# Reading an antibody interface on a DUF3168 protein

The target was a DUF3168 domain-containing protein from Pseudomonadota: MSINREAIFIALFDLLKNIDGFVTAERRLRHWNDVPGIEQPYLCLAQGQQSVAQGSPATGVKPKWTLYADIYLYARTTGEQVPSSVLNPLVDAIEAALQPEFPEIEKCQTLNSLVTHCWIDGTIETDEGTLGDQAVAVIPISILVN

The starting binder was an antibody Fv: VH: QVQLQESGPGLVKPSETLSLTCTVSGGSIDGGFTTDGWIRQPPGKGLEWIGSIFFFGITHYNPSLKSRVTISVDTSKNQFSLKMNSMTAADTAVYYCARNEGDSESQFSLWDRFYFQYWGQGTLVTVSS VL: QSALTQPPSVSGAPGQRVAISCTGSSADIGGGSFVHWYQQLPRTAPKLLIYGNSDRASGVPDRFSGSQSGTSASLVITGLQPEDEADYFCQSWNRHSRYAVFGTGTKVTVL

Structure prediction before any mutation:
Amino acid sequence: MSINREAIFIALFDLLKNIDGFVTAERRLRHWNDVPGIEQPYLCLAQGQQSVAQGSPATGVKPKWTLYADIYLYARTTGEQVPSSVLNPLVDAIEAALQPEFPEIEKCQTLNSLVTHCWIDGTIETDEGTLGDQAVAVIPISILVN
Amino acid sequence: QVQLQESGPGLVKPSETLSLTCTVSGGSIDGGFTTDGWIRQPPGKGLEWIGSIFFFGITHYNPSLKSRVTISVDTSKNQFSLKMNSMTAADTAVYYCARNEGDSESQFSLWDRFYFQYWGQGTLVTVSS
Amino acid sequence: QSALTQPPSVSGAPGQRVAISCTGSSADIGGGSFVHWYQQLPRTAPKLLIYGNSDRASGVPDRFSGSQSGTSASLVITGLQPEDEADYFCQSWNRHSRYAVFGTGTKVTVL
């Protein structure tokens, strides 16, 4: 069977939207100026590019897909909070949610056996403290499909 | 309609610092998911990305130039600037500023769609003793 | 930062099809990166032609098309016209190392 991209993104999004500490979770990215403070902390799973290693119908080797996504994370700061003190617990929560439920038995996050592995893969970008009371992070995600 | 205009000196002596400014009209330097950058082209040669400043203030630079390049923003003048230290004859080129005008809402990640929609006319910078 | 590889030149008669290849490392093209294309007429700034592998910029005729497969991308011009004589550059973004890279450029000559 060909891969079901929407089922994979639904499973990933369901995993993310259940993280304690987030008020809003979406799959359509809004600019932080359009996300009021009462709707933050805010998480958006934004779909990225996809790449394929071609298979061979003659030998029965199936194509292997990698799906990319980014998690956009917004949080407002209050008083004299530094942006990192607000973002770091949220980033930690996202990393924890991506761990398999039973890590001694399961080495990979498989999104309920839909994929081989789903993980944070690359540089997490954060604002440089230039956005006033708004903190922003962007977390790169890779999904290796079966 | 977004328009970009480079300004700065056309002649720089070796070892000096180049300072260029790009003025943005028809759009805001700090609004939306915009990305602003600098690209150069030595005479008769190809395009080389210098660096860009991204929508939340993060800068990324060409690794081969990173040690001597700074890109900054002046929101009060709706401008962004390039400063490049230690100029040599090899840095003689046409310098372009360019912009990606991102949407305010997107299902797709903005990092994966990094391209340059709007370009300035370019300004020739000659490095000569 | 190696440039993306393009042929130095291609040529065709009016009405013919020409293709320009753009190849890079798996990090520069195949690893979650879109390929974009620019046209540069003599003594002018580059102009965006194709973005996101295959989407045409506003005002670009449908005789221009782009595609990407593996670590290679292609720009195809069908129905070649004299005004298509220009330099063409591909460009990608390395997702993991956070840099943009342009191709070496291809001069299209209309015979």
């Amino acid at each position: 069977m060909s891969i079901n991209r929407e089922a994979i993104f639904i499973a990933l999004f369901d995993l993310l939207k259940n993280i304690d500490g987030f008020v809003t979770a979406e799959r359509r990215l809004r600019h932080w100026n359009d996300v009021p403070g009462i709707e933050q902390p805010y998480l958006c799973l934004a779909q990225g590019q996809q790449s394929v290693a071609q298979g061979s119908p003659a030998t029965g080797v199936k194509p292997k897909w990698t799906l990319y996504a980014d998690i956009y994370l917004y949080a407002r700061t209050t008083g004299e909070q530094v942006p990192s003190s607000v973002l770091n617990p949220l980033v930690d929560a996202i990393e924890a949610a991506l761990q398999p439920e039973f890590p001694e038995i399961e080495k990979c996050q498989t999104l309920n056996s839909l994929v081989t592995h789903c993980w944070i893969d690359g540089t997490i970008e954060t604002d440089e403290g230039t956005l006033g009371d708004q903190a922003v992070a962007v977390i790169p995600i890779s999904i290796l499909v079966n | 309609q977004v328009q970009l205009q480079e300004s700065g000196p056309g002649l720089v002596k070796p070892s000096e610092t180049l300072s260029l400014t790009c003025t943005v009209s028809g759009g805001s330097i700090d609004g939306g998911f915009t990305t602003d950058g600098w690209i150069r082209q030595p005479p008769g040669k190809g395009l080389e990305w210098i660096g860009s400043i991204f929508f939340f203030g993060i800068t990324h630079y060409n690794p081969s130039l990173k040690s001597r390049v700074t890109i900054s923003v002046d929101t009060s003048k709706n401008q962004f600037s390039l400063k490049m230290n230690s100029m040599t004859a090899a840095d003689t080129a046409v310098y372009y500023c360019a912009r990606n005008e991102g949407d305010s809402e997107s299902q797709f990640s903005l990092w994966d769609r990094f391209y340059f929609q709007y370009w300035g006319q370019g300004t020739l910078v000659t490095v000569s003793s | 930062q190696s440039a993306l590889t393009q042929p130095p030149s291609v040529s065709g008669a009016p009405g013919q099809r020409v293709a320009i290849s753009c190849t890079g490392s798996s990090a520069d093209i195949g690893g979650g990166s879109f390929v974009h294309w620019y046209q540069q007429l003599p003594r002018t700034a580059p102009k965006l032609l194709i973005y996101g592998n295959s989407d045409r910029a506003s005002g670009v005729p449908d005789r221009f098309s782009g595609s990407q497969s593996g670590t290679s991308a292609s720009l195809v011009i069908t129905g070649l016209q004299p005004e298509d004589e220009a330099d063409y550059f591909c460009q990608s973004w390395n997702r993991h190392s956070r840099y943009a890279v342009f191709g070496t450029g291809t001069k299209v000559t209309v015979l």

The site comprised the target's R27–D34 loop and helix, a sheet carrying Q47, Q49, Y68, D70, Y72 and V138, and the loop around E125. Numbering is sequential along each chain. Antibody residues are marked heavy or light, and unmarked residues are the target's.

All structures and binding changes here were computed, not observed. Each mutant was built on, and compared with, the best design so far, the incumbent.

## The sheet and its flanking loops

The first mutant was heavy F33Y + heavy S109R + light S33V. Heavy F33 lay against L29, R30 and H31, heavy S109 hydrogen-bonded to Q47, D70 and Y72, and light S33 bonded to Q49. The predicted effect on binding was a large reduction. No reliable placement emerged. Arginine may have been too bulky for the serine's niche, but no swap was isolated.

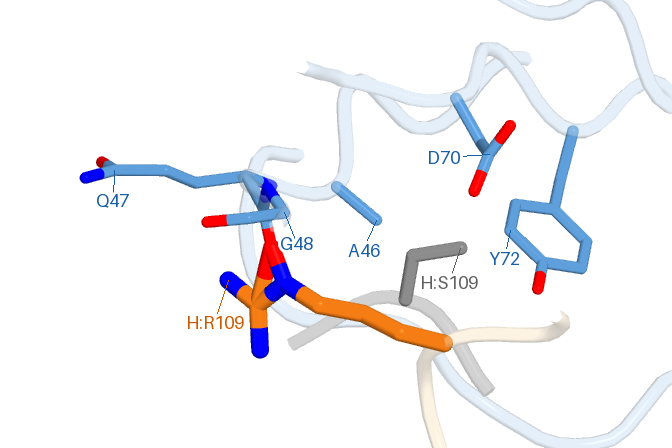
Heavy S109R near Q47, D70 and Y72, with the old side chain gray, the new one orange and target residues blue. Each close-up shows one of several predicted models, with close polar atoms joined by dashes; the discussion ignores those that don't recur across predictions.

Next came heavy F56L + heavy D112L. The CDR-H2 phenylalanine touched W32, E125–D127, V136 and V138, while the CDR-H3 aspartate bonded to Q49's backbone. The pair yielded a much looser binder in the model. The pose shifted, heavy L56 met Y72, Y74 and V136, and heavy L112 found no steady partner. Lost aromatic surface and a lost hydrogen bond could both have mattered.

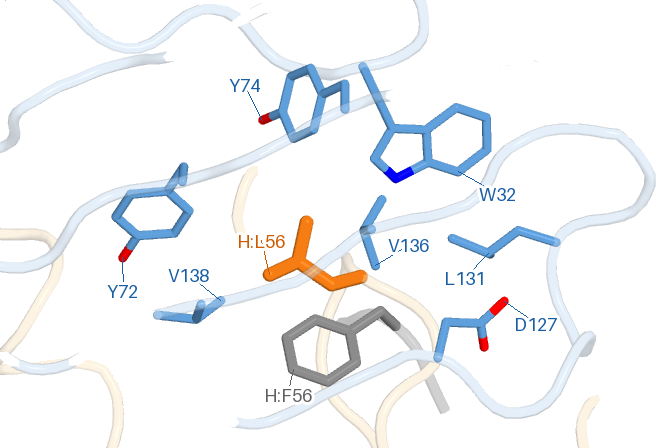
Heavy F56L among W32, Y72, Y74, D127, V136 and V138.

In heavy E105D + heavy Q107E, the original CDR-H3 residues supplied a salt bridge to R28 and a backbone bond to Q47, respectively. The modelled complex seemed more tightly bound, and this mutant became the incumbent. Both interactions survived, and heavy D105 added backbone bonds to R28 and L29. The shorter acid may have fitted this loop better, or the extra charge suited its arginines.

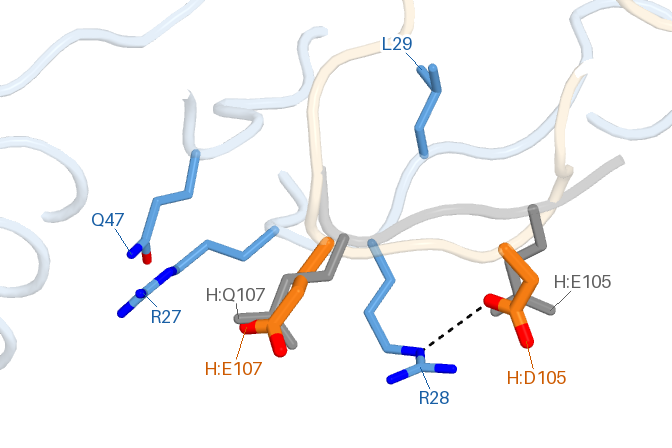
Heavy Q107E and heavy E105D beside R27, R28, L29 and Q47.

Heavy D105T + light R95Y replaced that aspartate and a CDR-L3 arginine that touched Y68, bonded to A69's backbone and paired with D70. This was a much weaker predicted hit than the incumbent. The threonine only grazed R28, and the tyrosine kept just Y68. Losing both salt bridges was the likely cost.

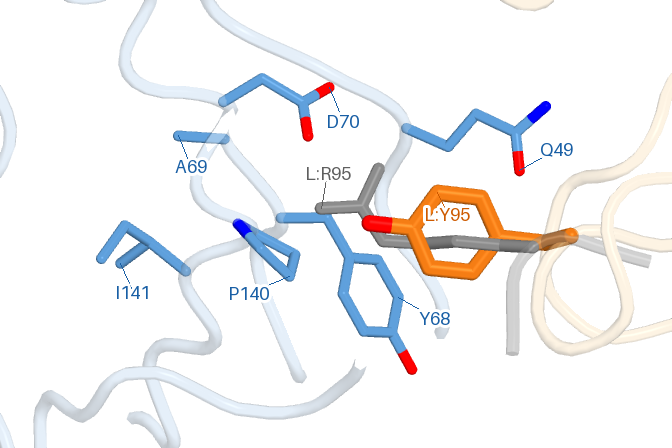
Light R95Y near Y68, A69 and D70.

## CDR-H3 and the neighbouring heavy loops

Heavy E107Q + heavy W111S changed the backbone partner of Q47 and a tryptophan resting against E125. The model flagged it as probably far looser. The Q47 bond held and the serine bonded to D70, but the pose shifted and heavy F56 left E125–D127. The tryptophan's bulk may have braced that arrangement.

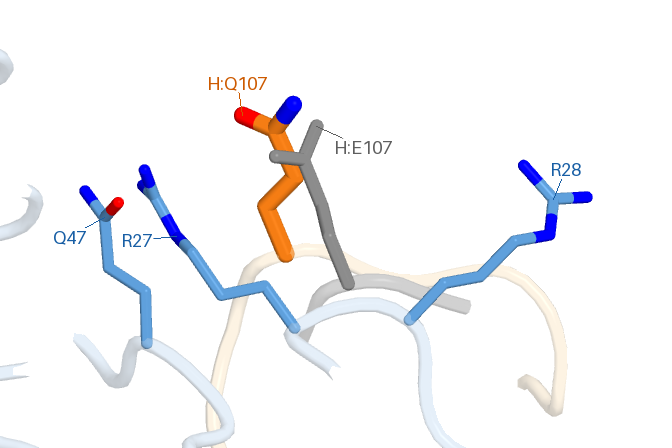
Heavy E107Q beside R27, R28 and Q47.

Heavy S104Y + heavy D112Y replaced a serine skimming L29–H31 and D34, and the aspartate bonded to Q49. These swaps made for a worse predicted binder. Heavy Y104 touched H31 and heavy Y112 lay against G48, Q49 and Y68, but the added surface apparently did not repay the lost hydrogen bond.

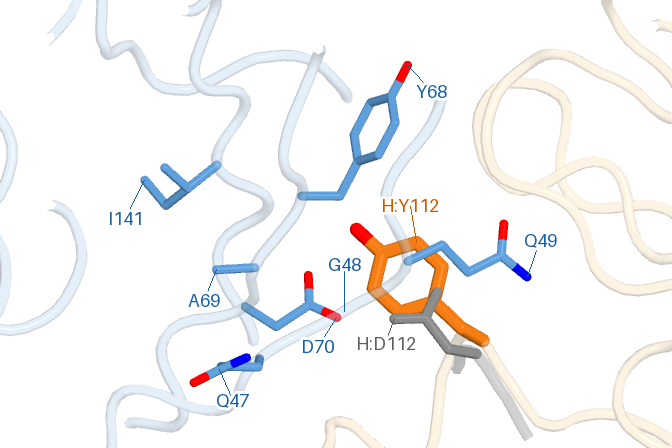
Heavy D112Y near G48, Q49, Y68 and D70.

Heavy F33H altered only the CDR-H1 ring spanning L29–W32. Its computed effect on binding was a large reduction. Histidine bonded to L29's backbone but gave up the rest of that stretch, and CDR-H2 contacts rearranged. This position seemed to prefer a nonpolar side chain.

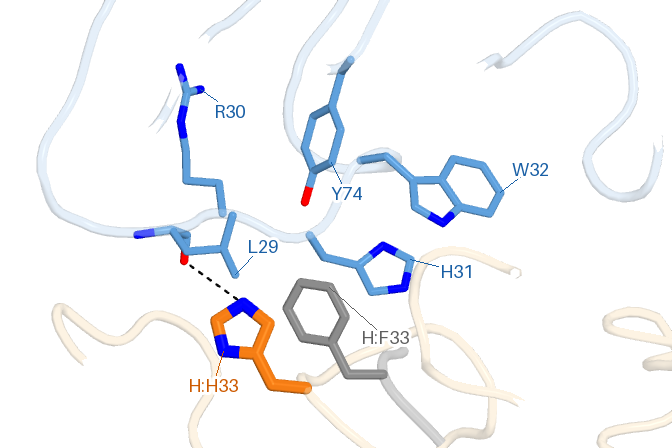
Heavy F33H beside L29, R30, H31 and W32.

Heavy D105E + heavy E107Q + heavy W111S restored the starting residues facing R28 and Q47 and removed the tryptophan from E125. This yielded a far looser predicted binder. The R28 salt bridge persisted, but the serine scarcely reached D70, and heavy F56 again left T126 and D127. That repetition cast suspicion on the serine, although heavy E107Q accompanied it both times.

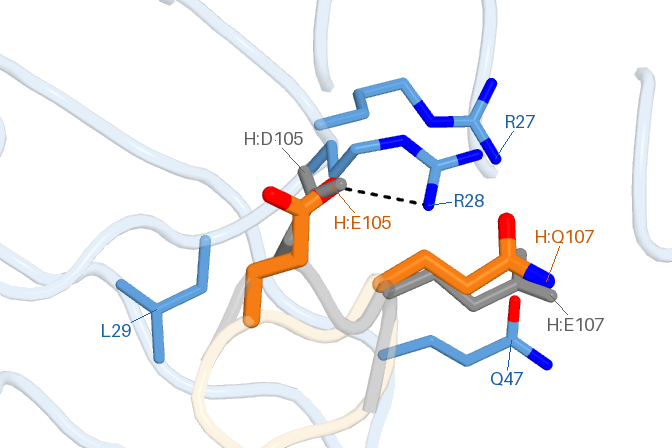
Heavy E107Q and heavy D105E near R27, R28, L29 and Q47.

Heavy F108Y added a hydroxyl to the ring lying against Q47. The modelled complex seemed about as tightly bound, and the incumbent stayed. Tyrosine kept the same contact, so the hydroxyl apparently contributed little.

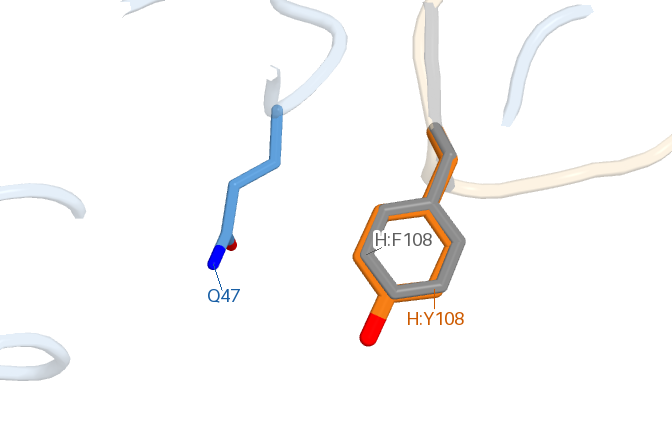
Heavy F108Y beside Q47.

Heavy F56K + heavy I58L + heavy S104I changed the broadly engaged phenylalanine, an isoleucine touching E125, T126 and E128, and the serine near H31. It was predicted to be a much weaker hit. Heavy L58 met E125 and D127, heavy I104 brushed H31 and D34, and the lysine had no stable contact. Nearby acids evidently did not make lysine a substitute for the ring.

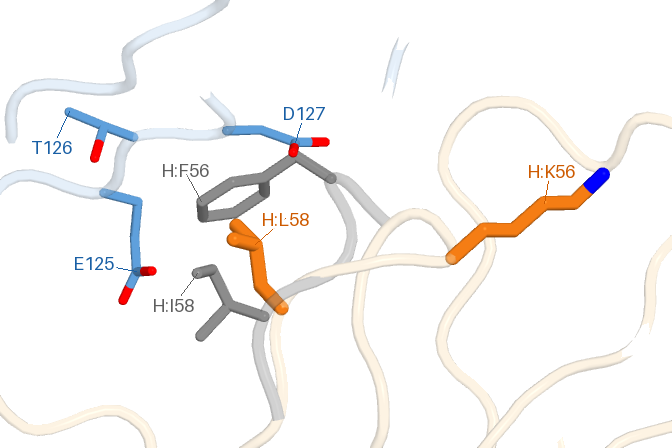
Heavy F56K and heavy I58L near E125, T126 and D127, with the old binder laid onto the new pose.

Heavy S104E changed only that loosely engaged serine beside L29–H31 and D34. The model flagged it as probably tighter, making it the incumbent. The contacts did not explain this: the glutamate sat near the like-charged D34, and light R98 lost a bond to T123's backbone. Attraction to nearby R30 was one possibility.

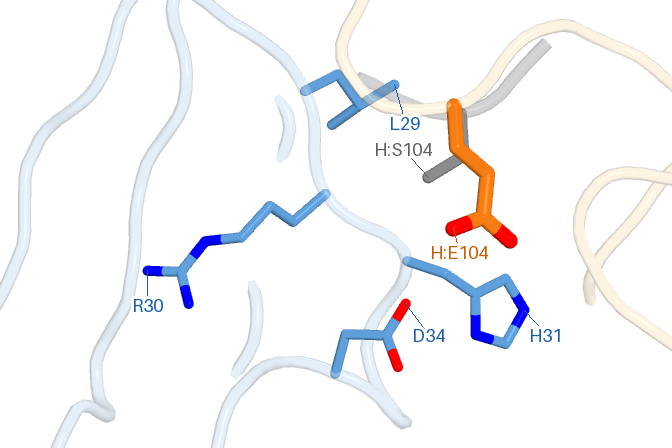
Heavy S104E among L29, R30, H31 and D34.

## The strand from Q47 to S51

Heavy W111N + heavy D112T + light G30H replaced the tryptophan against E125, the aspartate against G48 and Q49, and a glycine grazing S51. They made for a far worse predicted binder. The model could not place it with confidence, leaving the individual contributions unknown.

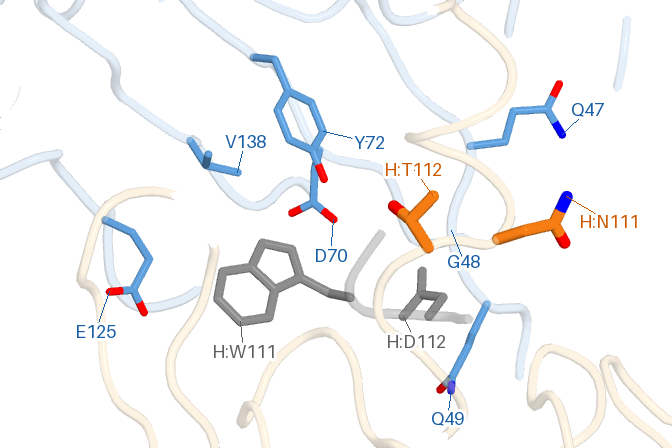
Heavy W111N and heavy D112T near Q49, D70, Y72 and E125, with the mutant laid onto the earlier design's pose.

In heavy F108I + heavy L110R + light G31F, the original phenylalanine touched Q47, the leucine touched L29 and bonded through its backbone to Y72, and the glycine paired with S51's backbone. The predicted effect was a large reduction in binding. No dependable pose resulted. A charge beside L29, or bulk replacing glycine, could have disrupted the fit.

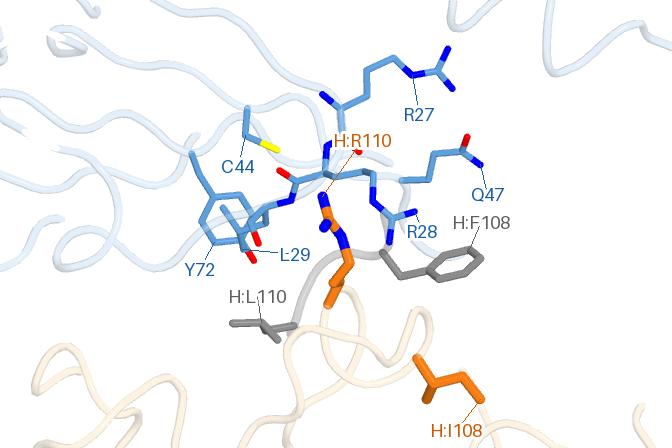
Heavy L110R and heavy F108I near L29, Q47 and Y72, with the mutant laid onto the earlier design's pose.

## Around L29, W32 and Y72

Heavy F33I + heavy L110P + heavy W111L changed the ring along L29–W32, the leucine between L29 and Y72, and the tryptophan against E125. The trio yielded a tighter predicted binder and became the incumbent. Isoleucine touched H31, proline nestled against L29 and Y72, and leucine grazed D70, Y72 and V138. Heavy F56 left W32, E125 and T126, while heavy F55 gained contact with H31 and a backbone bond to W32. Smaller nonpolar residues may have let the loops reseat, though none could be credited alone.

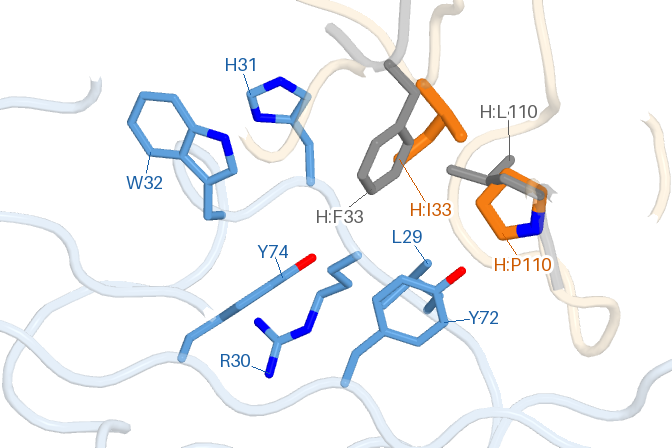
Heavy F33I and heavy L110P near L29, H31, W32 and Y72.

Heavy F55E + light R98Q replaced the ring against H31 and W32 and the arginine paired with E125. The complex seemed far more loosely bound in the prediction. Its pose was uncertain, and losing either aromatic packing or the salt bridge could have been responsible.

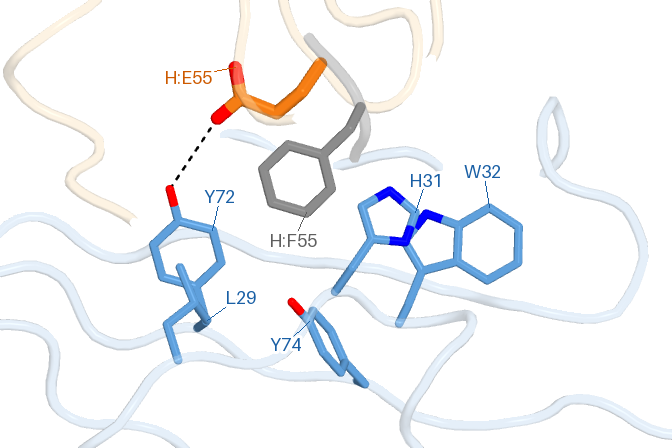
Heavy F55E near H31, W32 and Y72.

Heavy S106D + heavy L111V + light F34I changed a backbone partner of L29, the leucine near D70, Y72 and V138, and a ring against Q49. This was a weaker predicted hit. Valine still brushed D70 and Y72 and isoleucine kept Q49, but the aspartate lost L29. Heavy E104 also let go of R30 and H31, suggesting a disturbed CDR-H3.

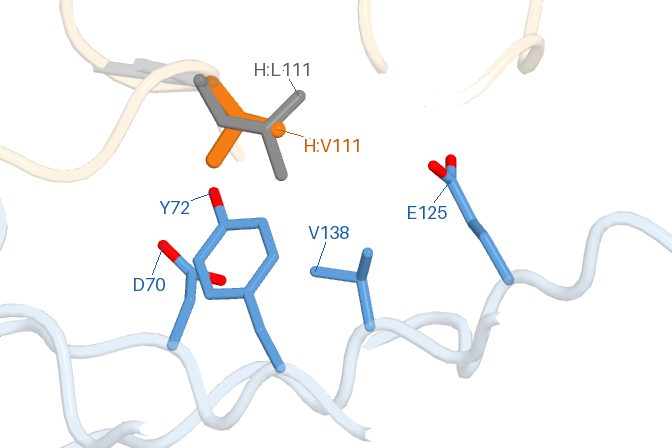
Heavy L111V near D70, Y72, E125 and V138.

## What the target wants

The best design, predicted to bind far better than the start, carried heavy F33I + S104E + E105D + Q107E + L110P + W111L: VH: QVQLQESGPGLVKPSETLSLTCTVSGGSIDGGITTDGWIRQPPGKGLEWIGSIFFFGITHYNPSLKSRVTISVDTSKNQFSLKMNSMTAADTAVYYCARNEGDEDSEFSPLDRFYFQYWGQGTLVTVSS VL: QSALTQPPSVSGAPGQRVAISCTGSSADIGGGSFVHWYQQLPRTAPKLLIYGNSDRASGVPDRFSGSQSGTSASLVITGLQPEDEADYFCQSWNRHSRYAVFGTGTKVTVL

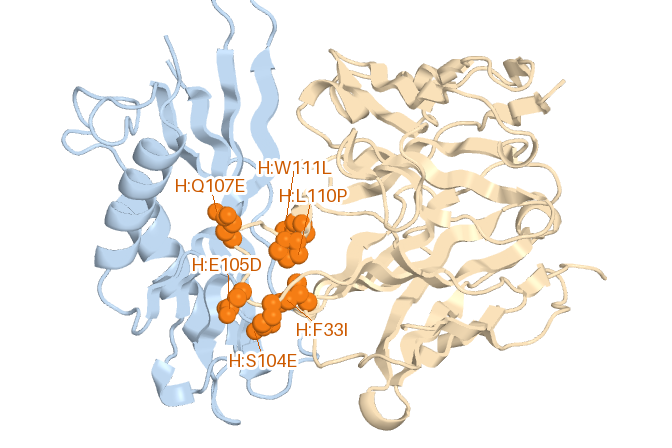
The final complex, with the target pale blue, the binder pale orange and side chains that differ from the start as orange spheres.

The predictions favored a CDR-H3 bonded backbone to backbone with L29 and Q47, carrying acids at heavy 104, 105 and 107 near the target's arginine-rich loop. The best design kept heavy S109 bonded to D70 and Y72, heavy D112 to Q49, and light R95 and light R98 paired with D70 and E125.

The model also favored aromatics at heavy 55, against H31 and W32, and heavy 56, against Y72, V136 and V138. Heavy 108 accepted either phenylalanine or tyrosine. Heavy 33, 110 and 111 suited nonpolar side chains, which did not have to be aromatic.

The clearest thing to avoid was histidine at heavy 33. Combined swaps also argued, less directly, against small polar residues at heavy 111, arginine at heavy 109 or 110, and removing the CDR-H2 rings, heavy D112 or the light-chain salt bridges.